Researcher: How does an antibody grip a surface where greasy side chains lie among charged ones and exposed backbone? The target is the molybdopterin synthase sulfur carrier subunit from Acidobacteriota, and the binder is an Fv, with heavy (HC) and light (LC) chains each numbered sequentially.

Target: MPASTAKENIEIDLLFFGATADISGVRRVKRRVSPEIKVSKMLEQVLGEYPKLSTLKLLVSLNREYSTGHEIIHDNDELAIFTAVSGG

Starting design: VH: QVQLVQSGAEVKKPGSSVKVSCKASGGTLSGTPVSWVRQAPGQGLEWMGWIYPNTGNTNYAQKFQGRVIITADESSNTAYMELNSLKSEDTAVYYCAKNGGLSMEGGEWTIDYGFEIWGQGTMVTVSS VL: DIVLTQTPLSLPVSLGDQASISCRSSQSILDDDGDNLIHWYLQKPGQSPKLLIYKASERYSGVPDRFSGSGSGTDFTLKISRVEAEDLGVYFCSQLGYDLVYTFGAGTKLELK

Predicted complex (target, then binder):
């Protein structure tokens, strides 16, 4: 096996529900991201990938806990992006 | 605090193209979209389009579709607007503008604060 | 596209007056939670526009409390309770549509009588 890239990048799951899944076109996707990325920074990257999410008020959870945005994301974490007024 | 600094004034002939730059300083261009808004002399504001610098995703106003190209270069922290096939009615001040960063209110995240940060404007004059 | 109609186009005032500027949209401007996606800017002569009010009624940081925004659906109002000299200039409303297209009203010039 080649040397691990875990020190540079981690792999996380992005989860989308209801309206956010309709926009993203997926319910779950894996992403390789920088280590020690904060939730708020990861959300910025998600909005750049799926710009129509910017028209919604978003709820964000990290590993099933509502996020303050300050949390550091770790390898194999789950980041869920959804709305309170869900059609799904 | 982010500031947007635009390239200098330009004088162009009809049928030519112009490319205006918008450099962020004191912060990153990434994180929220960059829009281009123009204002003809004595007239109102007209939104042209936006770009998310980190992905290159764009959206253009119908009026400018096919004539405007908005790009960004994260390595130089700069966005660009190119307007092709210039006409005299394209004479205007061109602004870059940026939405504010993410905020959380009552547990909900939003980016829709309107245009919080504006460049100083670039006068483009199209005359024969 | 959503059309924003501002009235009046010119509003002469004396310092200390109350001023009221209207912005009417051609379609209802509400997000998923029913919040209004209208914003207000002031452009002073020779300057870039500056954000005053977002989401119809929220004052941007540093904006004096004499500025207030109100309205919903299609009818929105910006009020200045007591006009000061630094408030003179052109006021624009704007909105972001569901298609991620921004539009602006034509502007209202607030000027001395």
């Amino acid at each position: 096996m080649p040397a691990s890239t875990a020190k540079e990048n981690i792999e996380i799951d992005l989860l989308f529900f209801g309206a956010t899944a309709d926009i993203s076109g997926v319910r779950r996707v894996k992403r390789r991201v920088s280590p020690e990325i904060k939730v708020s920074k990861m959300l910025e990257q998600v909005l750049g990938e799926y710009p129509k999410l910017s028209t919604l008020k978003l709820l964000v959870s990290l590993n099933r806990e509502y996020s303050t945005g300050h949390e550091i994301i770790h390898d194999n974490d789950e980041l869920a992006i959804f709305t309170a007024v869900s059609g799904g | 605090q982010v500031q947007l600094v635009q390239s200098g004034a330009e004088v162009k002939k009809p049928g030519s193209s112009v490319k205006v730059s918008c450099k962020a300083s004191g912060g990153t261009l990434s994180g929220t979209p960059v829009s281009w808004v123009r204002q003809a002399p004595g007239q109102g504001l007209e939104w042209m389009g936006w770009i998310y610098p980190n992905t290159g995703n764009t959206n253009y106003a119908q009026k400018f579709q096919g004539r405007v190209i908005i790009t960004a270069d994260e390595s130089s922290n700069t966005a660009y607007m190119e307007l092709n096939s210039l006409k005299s009615e394209d004479t205007a001040v061109y602004y870059c503008a940026k939405n504010g960063g993410l905020s959380m209110e009552g547990g909900e995240w939003t980016i829709d604060y309107g245009f919080e940060i504006w460049g100083q404007g670039t006068m483009v004059t199209v005359s024969s | 596209d959503i059309v924003l109609t501002q009235t009046p186009l010119s509003l002469p005032v004396s310092l200390g007056d109350q001023a009221s500027i209207s912005c009417r949209s051609s379609q209802s401007i509400l997000d998923d939670d029913g919040d209004n996606l209208i914003h207000w800017y002031l452009q002073k002569p020779g300057q870039s526009p500056k954000l005053l009010i977002y989401k119809a009624s929220e004052r941007y940081s540093g904006v004096p409390d004499r500025f207030s925004g109100s309205g919903s659906g299609t009818d929105f109002t910006l009020k200045i309770s007591r006009v000061e000299a630094e408030d003179l200039g052109v006021y624009f409303c704007s909105q972001l549509g569901y298609d991620l297209v921004y539009t602006f009203g034509a502007g209202t010039k607030l000027e001395l009588k």

Modeller: It needs nonpolar contact that leaves the polar groups satisfied. Here that means a helical stretch of the target, including Leu43, Glu44, Leu47, Gly48 and Pro51, and a strand from Leu58 to Val60. All structures and binding effects are a prediction model's presumably reasonable guesses, not measurements.

Researcher: With the starting design as the reference, what do HC N54D, HC L102I and LC D33Y do together?

Modeller: They are predicted to be strongly deleterious. In the reference, HC Asn54 grazes target Glu44, HC Leu102 rests on target Leu43, Glu44 and Leu47, and LC Asp33 meets target Lys57. The variant has no reliable pose. An aspartate near Glu44 could be repelled, but no mutation can be singled out.

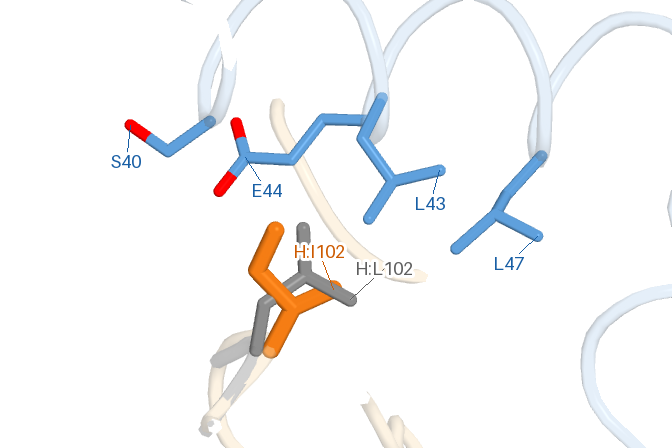
HC L102I beside target Leu43, Glu44 and Leu47, with the old side chain gray, the new one orange and the target blue. Each close-up shows one of several predicted models, with close polar atoms joined by dashes; the text counts only contacts that most of the models share.

Researcher: And HC Y52L with LC D35G and L100F?

Modeller: This variant is far less likely to bind, by the model, and its placement is uncertain. HC Tyr52 originally covers target Leu47, Gly48 and Pro51, LC Asp35 forms a salt bridge with target Lys57, and LC Leu100 touches target Pro51, Lys52 and Thr55. Losing the ring, losing the charge or adding bulk could each matter.

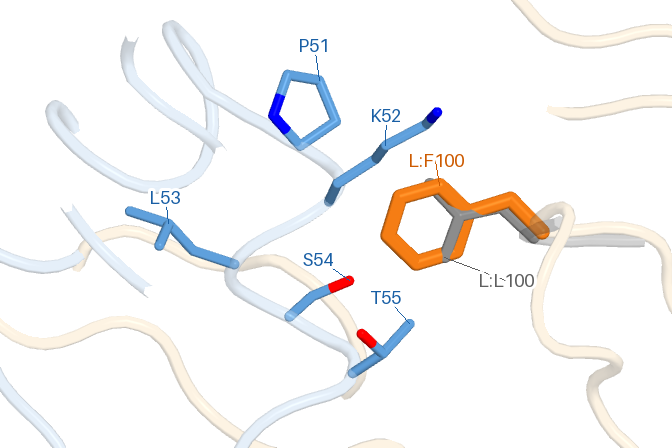
LC L100F, overlaid on the reference pose, near target Pro51, Lys52 and Thr55.

Researcher: What about HC N57R alone?

Modeller: It is predicted to impair binding severely. Asn57, in CDR-H2, hydrogen-bonds to the backbone of target Gly48 and Glu49. No dependable pose emerges with arginine, which is presumably too long to take over from a short amide.

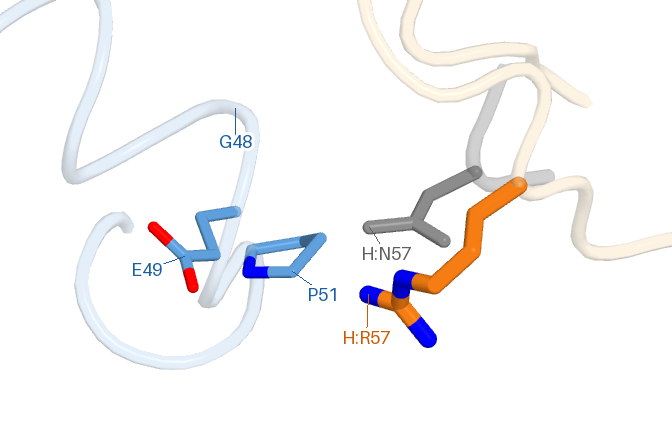
HC N57R, overlaid on the reference pose, beside target Gly48, Glu49 and Pro51.

Researcher: How does HC L102R fare?

Modeller: It is computed to be highly unfavorable, with no settled pose. Arginine might seem a partner for target Glu44, but this CDR-H3 leucine also lies against target Leu43 and Leu47, probably a poor place for a charge.

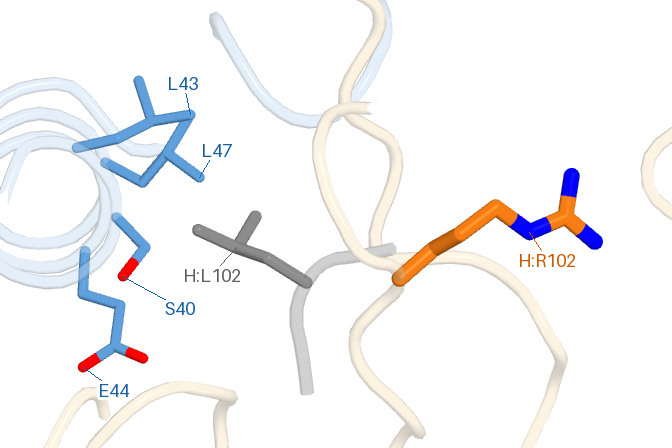
HC L102R near target Ser40, Leu43, Glu44 and Leu47.

Researcher: And HC W109F?

Modeller: That is predicted to be beneficial, and becomes the reference. Phenylalanine keeps this CDR-H3 position's contacts with target Leu43, Val60, Thr68 and Gly69, and its backbone hydrogen bond to target Leu58. It gives up packing on Leu58 and target Ser40, while HC Leu102 now reaches Ser40. The smaller ring may let the loop seat more comfortably.

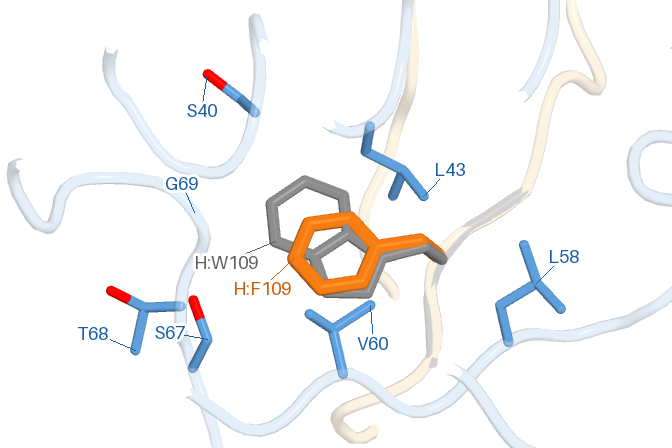
HC W109F among target Leu43, Leu58, Val60 and Thr68.

Researcher: What does LC L100Y do?

Modeller: The variant is expected to be a much weaker binder. In the current reference this CDR-L3 leucine lies on target Pro51 and Lys52; tyrosine leaves both and touches target Thr55. Its ring apparently cannot occupy the same spot.

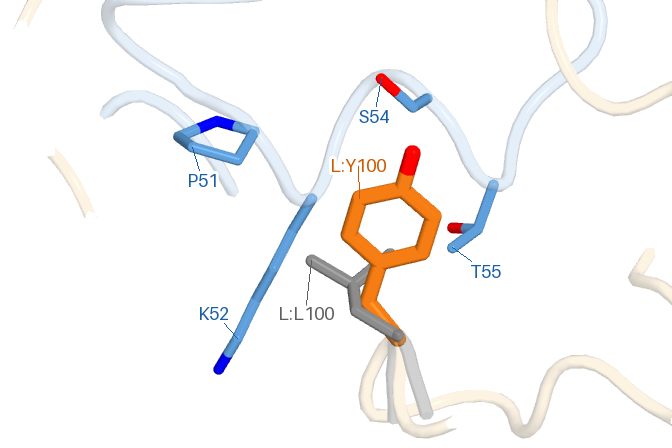
LC L100Y near target Pro51, Lys52 and Thr55.

Researcher: And HC N54T with LC D33E?

Modeller: The pair is computed to be unfavorable. HC Thr54 loses asparagine's faint contacts with target Glu44 and Gln45, still brushing Gly48. LC Glu33 sits more firmly against target Lys57, and LC Asp32 gains target Leu56. These shifts don't clearly explain the decline.

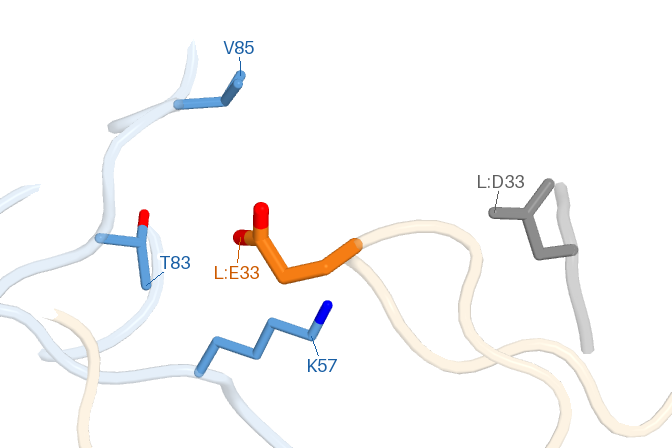
LC D33E near target Lys57, Thr83 and Val85, with the reference overlaid on the new pose.

Researcher: What happens with HC F109I?

Modeller: It is predicted to be deleterious. Isoleucine contacts target Leu43, Leu58 and Val60, but loses Thr68, Gly69 and the backbone bond to Leu58. HC Met104 gains contacts, while HC Thr55 and Asn57 let go of target Glu49. A flat ring seems to span this patch better than a branched chain, so Phe109 stays.

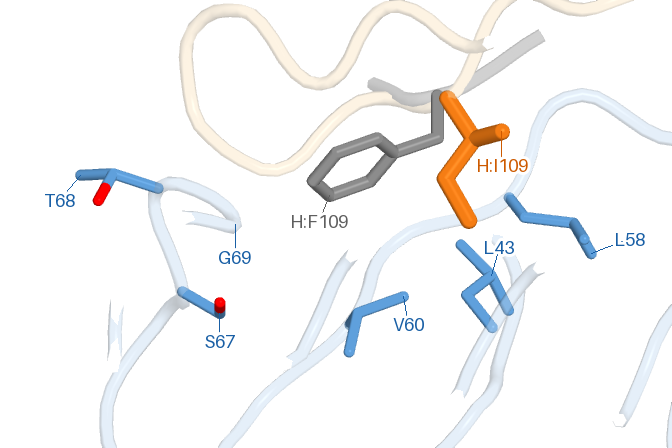
HC F109I among target Leu43, Leu58, Val60 and Thr68.

Researcher: And HC L102F?

Modeller: It is predicted to impair binding greatly. The ring keeps target Leu43 and Glu44 and trades Ser40 for Leu47, while HC Asn57 loses its hydrogen bond to target Glu49. Being nonpolar appears insufficient here; the extra bulk may shift neighbouring loops.

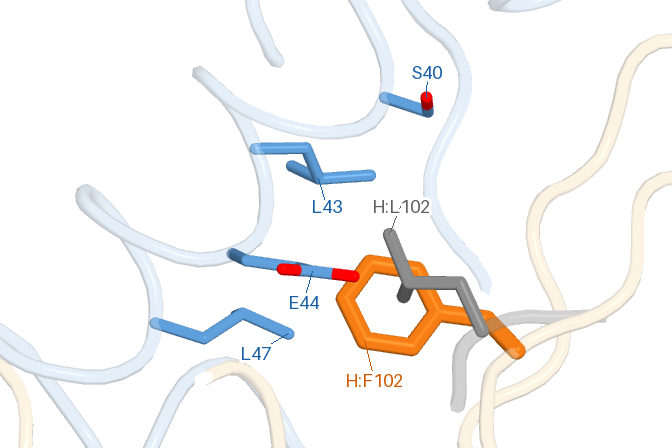
HC L102F beside target Ser40, Leu43, Glu44 and Leu47.

Researcher: What about HC Y113L?

Modeller: This variant is more likely to bind, by the model, and is the new reference. The CDR-H3 tyrosine has no stable target contact, and leucine only skims target Ser54. That hardly explains the gain, though a smaller residue might help the loop settle.

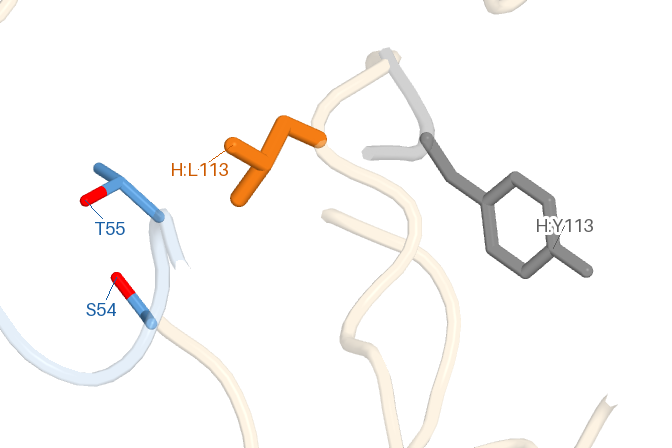
HC Y113L near target Ser54 and Thr55, with the previous reference overlaid on the new pose.

Researcher: And HC T55V with LC D33T?

Modeller: Together they are predicted to improve binding, and both carry forward. HC Val55 still rests on target Gly48, without threonine's hydrogen bond to its backbone or the contact with Glu49. LC position 33 moves from target Lys57 to Leu56. That hydrogen bond looks dispensable, but either mutation could supply the gain.

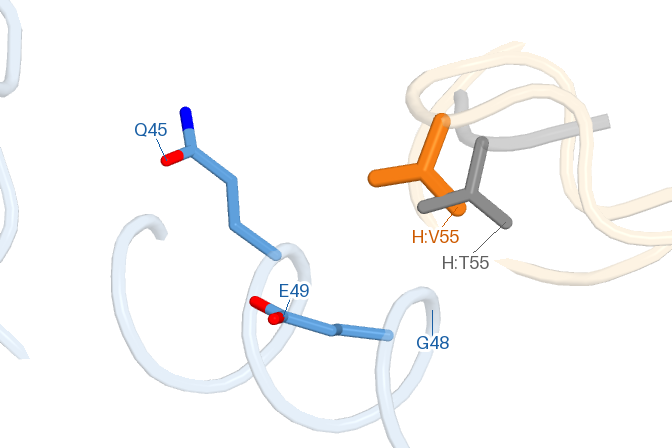
HC T55V beside target Gln45, Gly48 and Glu49.

Researcher: How do HC P33F, HC M104Y and LC D32L fare?

Modeller: The combination is computed to be favorable and becomes the reference. In CDR-H1, Phe33 reaches target Pro51 and Ser54, where proline had no lasting contact. HC Tyr104 touches target Thr68 as methionine did, and LC position 32 stays unengaged. HC Tyr52 leaves Pro51 and hydrogen-bonds to the backbone of target Glu44, while HC Glu108 loses target Leu59. The new ring on Pro51 is a plausible contributor, though not isolated.

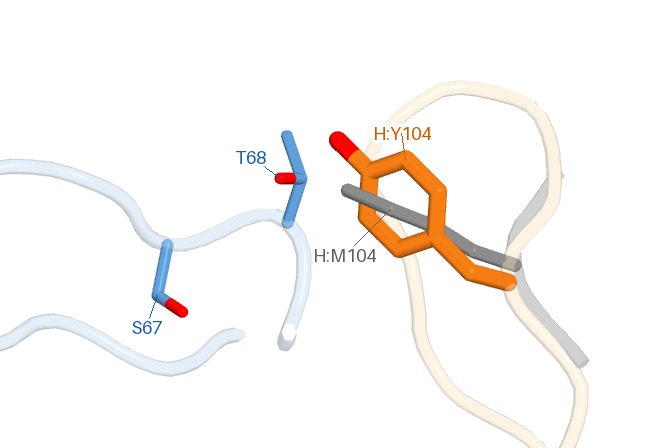
HC M104Y near target Ser67 and Thr68.

Researcher: And HC G31R with HC N57I?

Modeller: They are predicted to be very deleterious, leaving no trustworthy pose. Gly31 only just reaches target Glu44, and Asn57 hydrogen-bonds to the backbone of target Gly48. Isoleucine's side chain cannot make that bond, consistent with the N57R result, but Arg31 may contribute too.

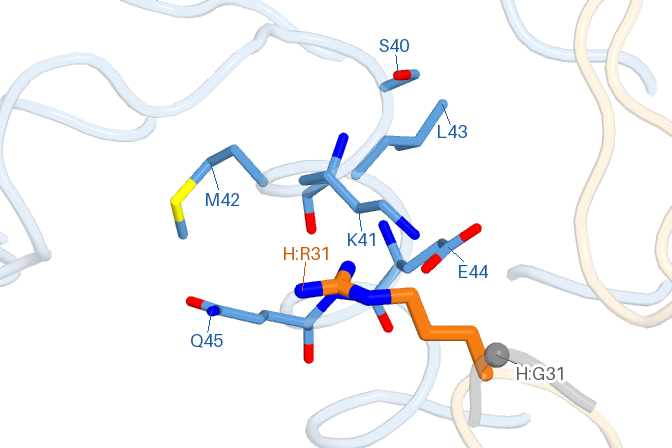
HC G31R, overlaid on the reference pose, near target Ser40, Lys41 and Glu44.

Researcher: What does HC T28S do?

Modeller: It is predicted to be neutral. Neither side chain at this CDR-H1 position makes a persistent target contact, and the reference is unchanged.

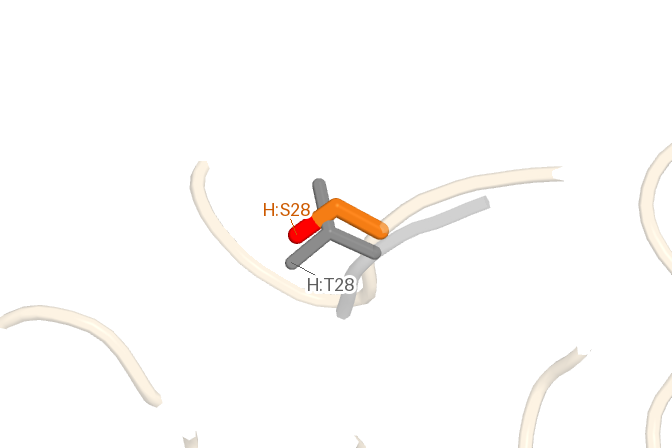
HC T28S, with no target residue close enough to draw.

Researcher: And HC G31S, HC I111L and LC L100I?

Modeller: The variant is expected to bind about as well as the reference, and is not adopted. HC Ser31 packs against target Glu44, while HC Leu111 keeps target Leu47 but loses Ser54. LC Ile100 preserves the contacts with target Pro51 and Lys52, and LC Asp99 gains a salt bridge to Lys52. Small gains and losses may cancel.

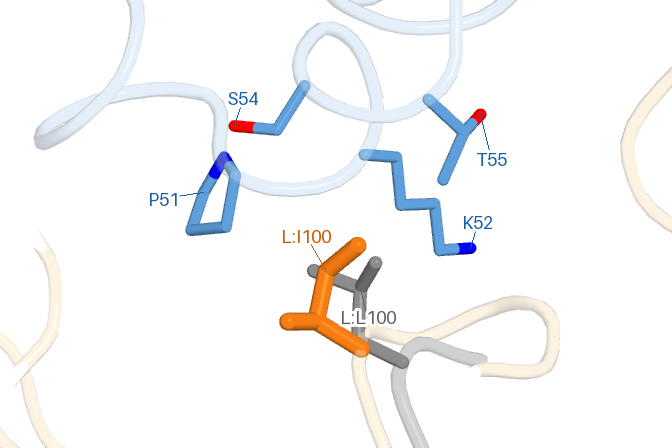
LC L100I near target Pro51, Lys52 and Thr55.

Researcher: Which design is best overall?

Modeller: The one carrying HC P33F, T55V, M104Y, W109F and Y113L with LC D32L and D33T. It is expected to be a far stronger binder than the start, and its modelled interface is confident.

Final design: VH: QVQLVQSGAEVKKPGSSVKVSCKASGGTLSGTFVSWVRQAPGQGLEWMGWIYPNVGNTNYAQKFQGRVIITADESSNTAYMELNSLKSEDTAVYYCAKNGGLSYEGGEFTIDLGFEIWGQGTMVTVSS VL: DIVLTQTPLSLPVSLGDQASISCRSSQSILDLTGDNLIHWYLQKPGQSPKLLIYKASERYSGVPDRFSGSGSGTDFTLKISRVEAEDLGVYFCSQLGYDLVYTFGAGTKLELK

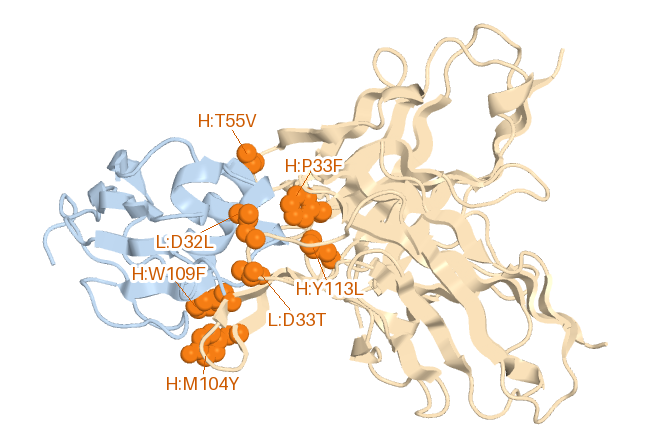
The final complex, with the target pale blue, the binder pale orange and the mutated side chains as orange spheres.

Researcher: So what does this target want from a binder?

Modeller: The predictions favor nonpolar side chains of the right size, with hydrogen bonds to exposed target backbone. HC 109 does best as phenylalanine, ahead of tryptophan or isoleucine, covering target Leu43 and Val60 and bonding to the Leu58 backbone. HC 102 suits leucine against target Leu43, and HC 57 suits asparagine at the target Gly48 backbone.

Target Pro51 is surrounded by HC Phe33, HC Trp50 and a medium aliphatic residue at LC 100. HC Tyr52 covers target Leu47 and Gly48, and leucine is preferred to tyrosine at HC 113, near target Ser54. HC Phe33, Val55 and Tyr104, like LC Leu32 and Thr33, are supported only in combination.

The predictions argue against arginine at HC 57 or 102, phenylalanine at HC 102 and tyrosine at LC 100: at these positions, added charge or bulk appears to cost more than it offers.